Student: The target is the GapR-like DNA-binding domain-containing protein from Orientia, possibly just one domain of it: MSENVVSSNQLKQIIEKIERLEVEKANITEDIQAVYAEAKSYGLDTHTLKQVIKIKKMDKSKFKEQEELLETYLSALGIIKSC

The starting design is a 72-residue minibinder: SNAENLSPEERKEAMKLAILYGLILIARNGIDIELLKEFQKAVKENPDDPEKLVEIVRELVEEHKKKKAAAQ

How does it sit?

Tutor: The complexes here are models, and every binding outcome is a prediction drawn from them. The binder's first helix lies against target I55, F63, L70 and L74, with polar links to E67 and E71. Its second helix meets the target loop around G43, L44 and D45, and its third covers target I79 and I80.

Student: Take Y21N+R28Y. In the first helix, Y21 packs against target L70, E71 and L74 and hydrogen-bonds to E71, while R28 touches target F63 and K64 and forms a salt bridge with E67. How does this mutant rank?

Tutor: Below the starting design, our reference, in predicted binding. N21 still reaches target L70 and L74, and Y28 keeps only F63. Both links to the target's glutamates disappear, which may explain the drop, though the two substitutions cannot be separated.

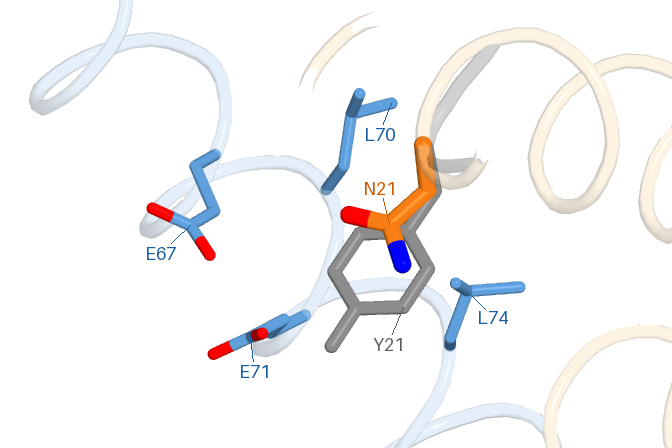
Y21N is shown with the old side chain in gray, the new one in orange, and target E67, L70, E71 and L74 in blue. Throughout, dashed lines are the polar contacts of just the one model drawn; the text counts only contacts that most of the models share.

Student: In A14L+I31E, first-helix A14 rests on target I79, and I31, in the following loop, on target V52 and K56. Is this an improvement?

Tutor: No, it's a predicted step backward. The model finds no reliable placement, so there are no new contacts to read. Leucine might crowd a small space, or glutamate might suit the nonpolar target V52 poorly.

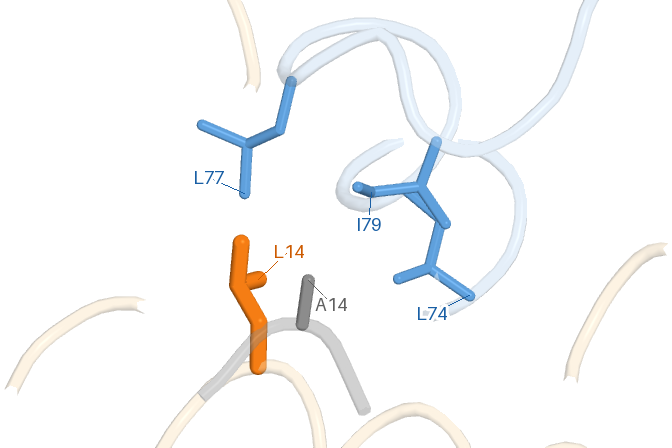
A14L is shown beside target L74, L77 and I79.

Student: R28W+E51T replaces the arginine paired with target E67 and a third-helix glutamate lying against target I79. Does it bind more or less avidly?

Tutor: About equally, by prediction, so the reference stays. W28 keeps target F63 but has no salt bridge, and T51 only grazes target G78 and I79. Perhaps the large ring compensates for the lost charge pair.

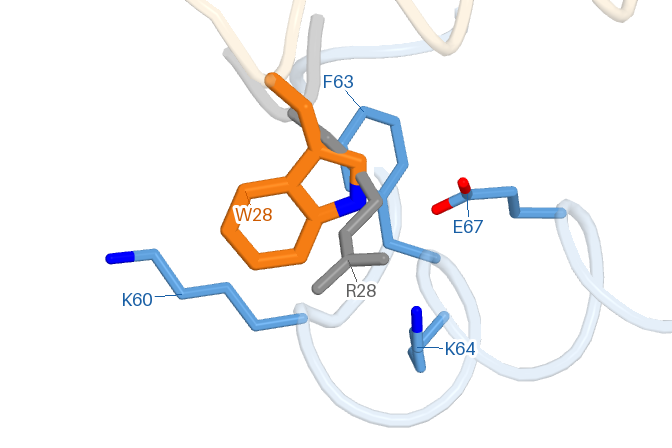
R28W is shown with target K60, F63, K64 and E67.

Student: What about L6A+A18R? L6, in the opening loop, just brushes target L77 and I79, and first-helix A18 has slight contact with target L74. Where does it rank?

Tutor: Far below the reference in the prediction, with no dependable pose. A long, charged arginine may not fit beside the target's leucine, but the loss of L6 could also contribute.

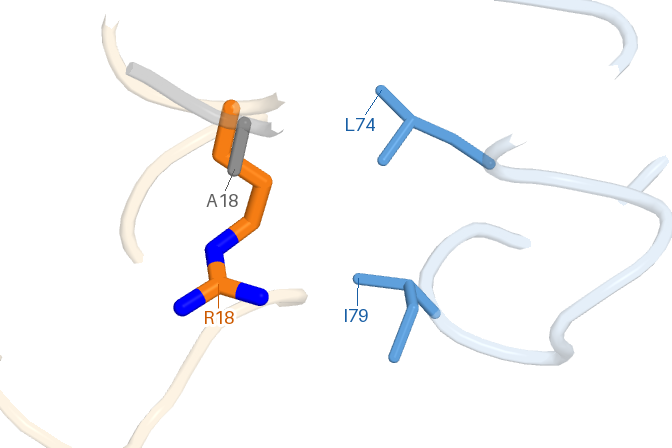
A18R is shown near target L74 and I79.

Student: L23V shortens a first-helix residue that lies on target Q51 and I55. Is that an improvement?

Tutor: No, the prediction is a step backward. V23 touches target Q51 and V52. Binder A27 shifts from target F63 to I55, and F39 gains target T48, while R28 loses target K64 and K37 loses target L44. The shorter, branched side chain seems to change how the binder settles.

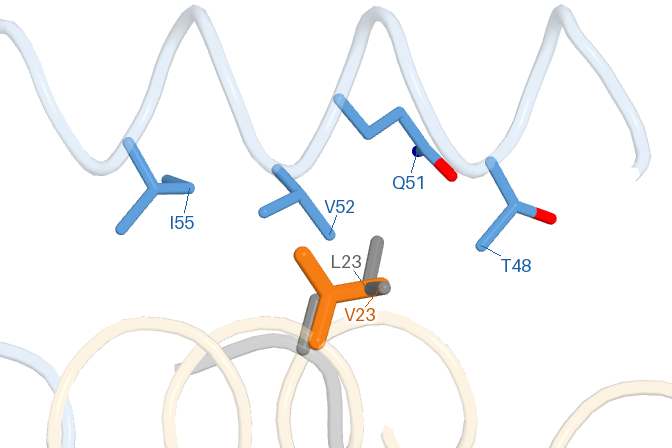
L23V is shown among target T48, Q51, V52 and I55.

Student: Now K37N, in the second helix. The lysine hydrogen-bonds to the backbone of target Y42 and lies along G43 and L44. More avid or less?

Tutor: Less avid, as modelled. N37 loses the hydrogen bond and hardly reaches target G43 and L44. Asparagine can donate hydrogen bonds too, but it is probably too short to make this one.

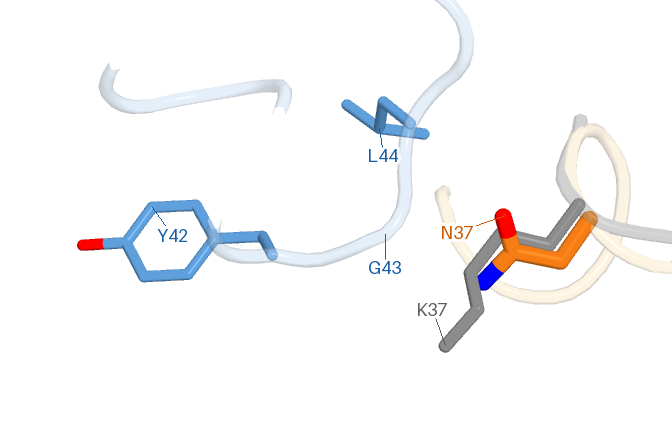
K37N is shown next to target Y42, G43 and L44.

Student: Y21F+P50I removes the hydroxyl from the tyrosine bonded to target E71 and replaces a third-helix proline resting on target I79. How does it rank?

Tutor: Its computed binding is below the reference. F21 packs against target E67, L70, E71 and L74 without the hydrogen bond, and I50 still meets target I79. Binder L20 gains target I55, while R58 loses target I80. The missing bond is a plausible cause, but so is the proline's replacement.

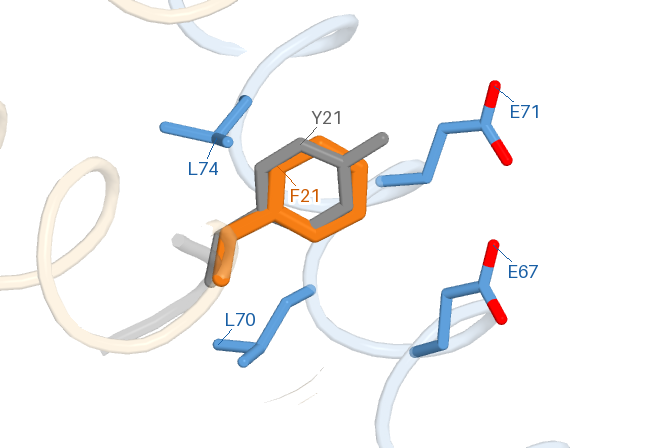
Y21F is shown with target E67, L70, E71 and L74.

Student: Is P50F alone, at that same contact with target I79, an improvement?

Tutor: No, it's a large predicted step backward, and the complex cannot be placed with confidence. The ring may be too bulky there, or proline may help shape the start of the third helix.

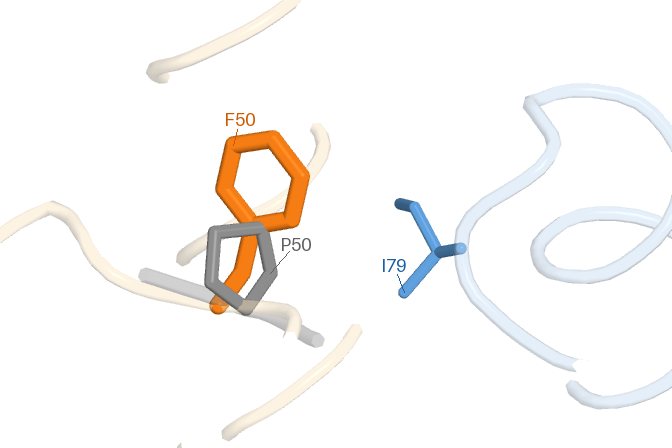
P50F is shown beside target I79.

Student: In L36F+R58P, second-helix L36 contacts target L44 and V52, while third-helix R58 forms a salt bridge with target E71 and touches I80. How avidly does this mutant bind?

Tutor: Less avidly than the reference, the model suggests. F36 adds target T48 and L49, but P58 holds no stable contact. Proline removes the charge pair and tends to disrupt helices, which could outweigh any benefit from the ring.

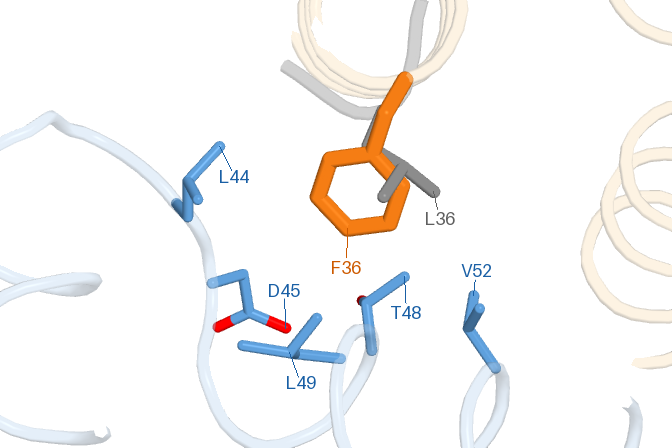
L36F is shown among target L44, D45, T48, L49 and V52.

Student: V54A trims a third-helix valine that sits on target I79 and I80. Where does it rank?

Tutor: Level with the reference in predicted binding, so it isn't kept. A54 only skims both isoleucines, which suggests that the valine's packing contributes little.

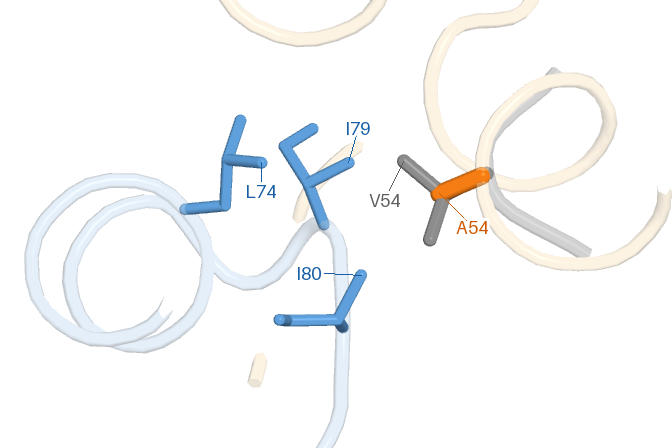
V54A is shown near target L74, I79 and I80.

Student: N2L+R28K changes an opening-loop asparagine that grazes target G78, along with the arginine touching target F63, K64 and E67. Is it an improvement?

Tutor: Yes, a predicted improvement, and it becomes the reference. L2 packs against target G78. K28 keeps target F63 and the E67 salt bridge, now also packing along E67 and leaving K64. Binder L20 gains target I55, while K37 loses target L44 and R58 loses target I80. Lysine may fit the glutamate better, or leucine may add useful surface; neither is tested alone.

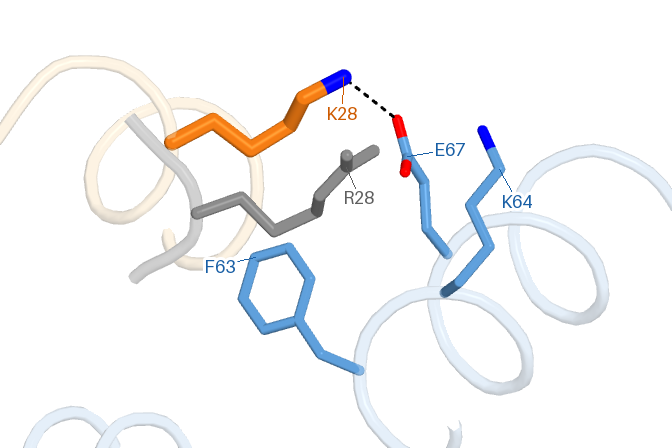
R28K is shown with target F63, K64 and E67.

Student: On that reference, consider Q40E. This second-helix glutamine hydrogen-bonds to the backbone of target G43 and D45 and touches L44 and T48. More or less avid?

Tutor: Far less avid, by prediction. E40 packs against target T48 and hydrogen-bonds to it, but both backbone bonds are gone. Binder L20 also loses target I55, and L36 loses target V52. Glutamine's amide can both donate and accept hydrogen bonds, whereas charged glutamate only accepts, and it may be repelled by target D45.

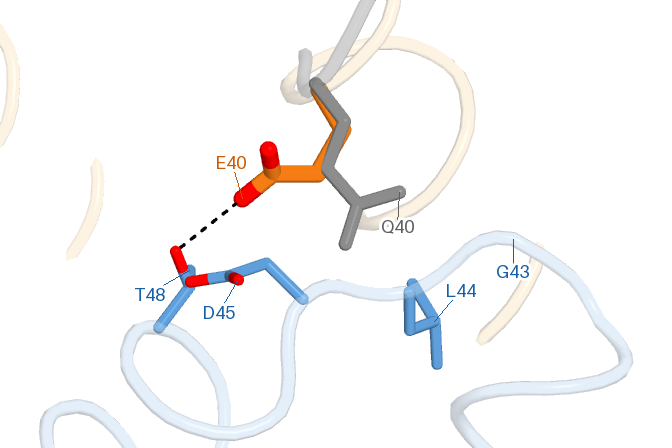
Q40E is shown against target G43, L44, D45 and T48.

Student: A27V enlarges a first-helix alanine that contacts target F63. How does it rank?

Tutor: Above the reference in modelled binding, so it is carried forward with N2L+R28K. V27 reaches target I55 and K56 as well as F63. Its two extra methyl groups probably fill spare room between them, although binder A14 loses target I79 and L36 loses target V52.

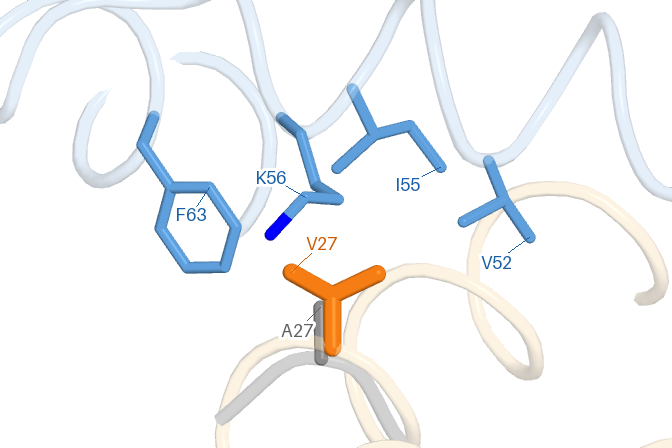
A27V is shown among target V52, I55, K56 and F63.

Student: D48T lies in the loop before the binder's third helix, where aspartate makes no lasting contact with the target. Is it an improvement?

Tutor: No, it's predicted to be on par, and the reference stands. Threonine makes no lasting contact either, consistent with a position outside the interface.

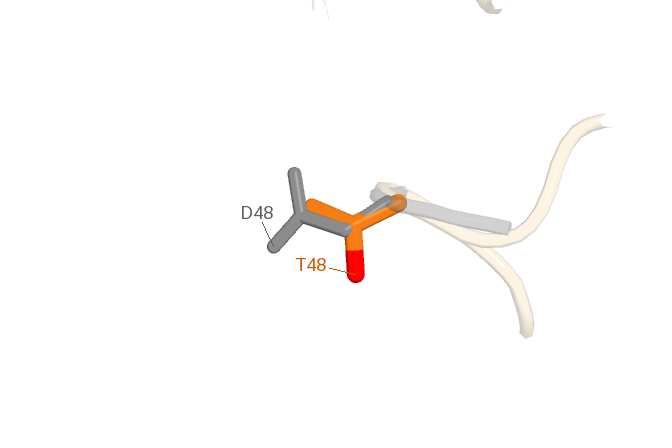
D48T is shown with no target residue close enough to be drawn.

Student: L20Q puts a polar side chain in the first helix, where leucine touches target I55 and L70. Does it bind more or less avidly?

Tutor: The computed avidity is about equal, so it isn't adopted. Q20 keeps target L70 and loses I55, while binder L17 gains target L74. Glutamine's carbon chain may supply enough of the packing.

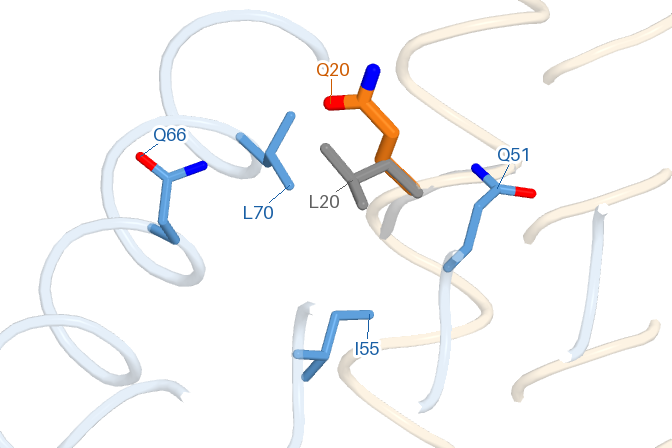
L20Q is shown with target Q51, I55, Q66 and L70.

Student: In the present reference, L23 rests on target Q51 and P50 on target I79. Where does L23V+P50S rank?

Tutor: Below it, according to the prediction. V23 touches target Q51, V52 and I55, S50 keeps target I79, and binder V27 and I31 both gain target V52. The added contacts don't explain the decline. It agrees with the result for L23V alone, though serine may share the blame.

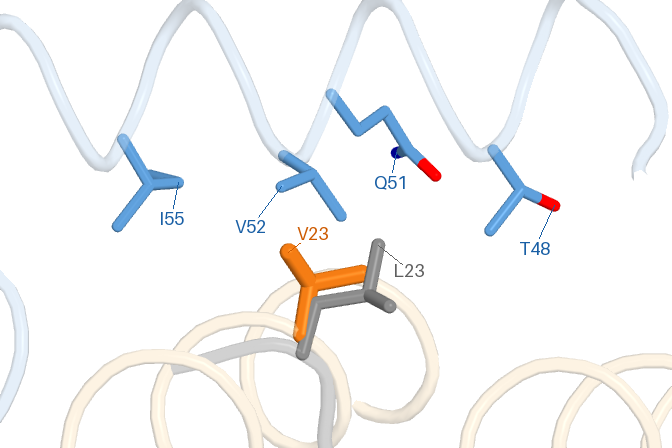
L23V is shown with target T48, Q51, V52 and I55.

Student: In L2K+Y21K, L2 now just brushes target L77, and Y21 still covers target L70, E71 and L74, with its hydrogen bond to E71. Is this an improvement?

Tutor: No, it's expected to be a step backward. K2 grazes target G78. K21 forms a salt bridge with target E71 and keeps L74 but loses L70. Binder A14 and L17 gain target I79 and L74 respectively, while I24 loses target Q66 and V27 loses target F63. A charge pair may not replace the ring's packing, though L2K could matter too.

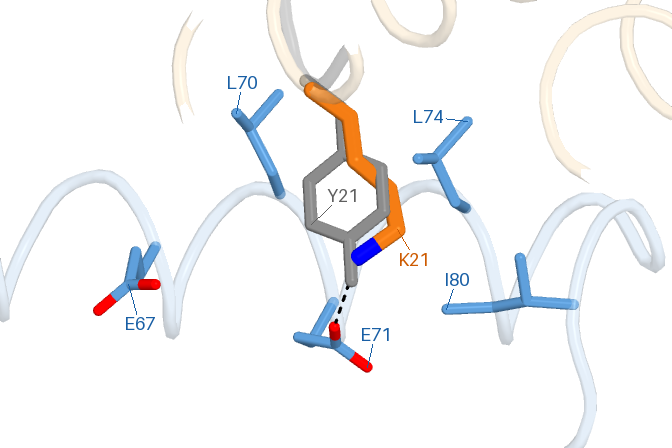
Y21K is shown with target E67, L70, E71, L74 and I80.

Student: Which design is best overall?

Tutor: The one carrying N2L+A27V+R28K, which has a confidently modelled interface and is predicted to bind far better than the start: SLAENLSPEERKEAMKLAILYGLILIVKNGIDIELLKEFQKAVKENPDDPEKLVEIVRELVEEHKKKKAAAQ

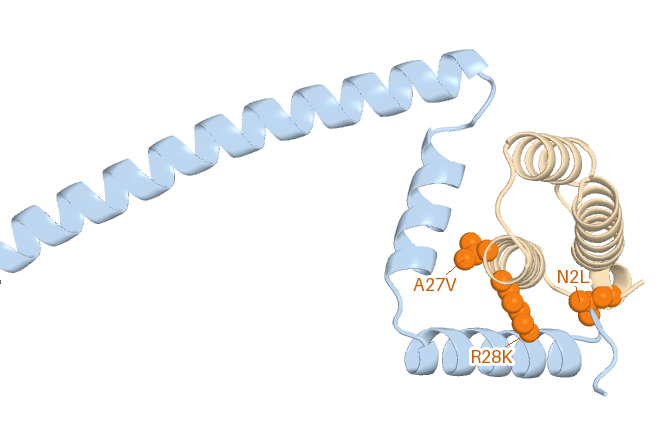
The final complex has the target in pale blue, the binder in pale orange, and the side chains that differ from the start as orange spheres.

Student: What does this target want from a binder?

Tutor: The predictions favor a largely nonpolar first helix against target I55, F63, L70 and L74, with valine over alanine at binder position 27 and leucine over valine at 23. At 21 they favor tyrosine, combining a ring with a hydrogen bond to target E71, although every replacement comes with another substitution. K28, paired with target E67, is favored together with L2, but that salt bridge may not be essential.

At the target loop, they favor side chains able to hydrogen-bond to the backbone: a long lysine at binder position 37 and a neutral glutamine at 40. Binder positions 20, 48 and 54 tolerate the changes tried. The clearest things to avoid are glutamate at 40, phenylalanine at 50 and shortening K37. With less certainty, the predictions also argue against larger residues at 14 and 18, glutamate at 31 and proline at 58.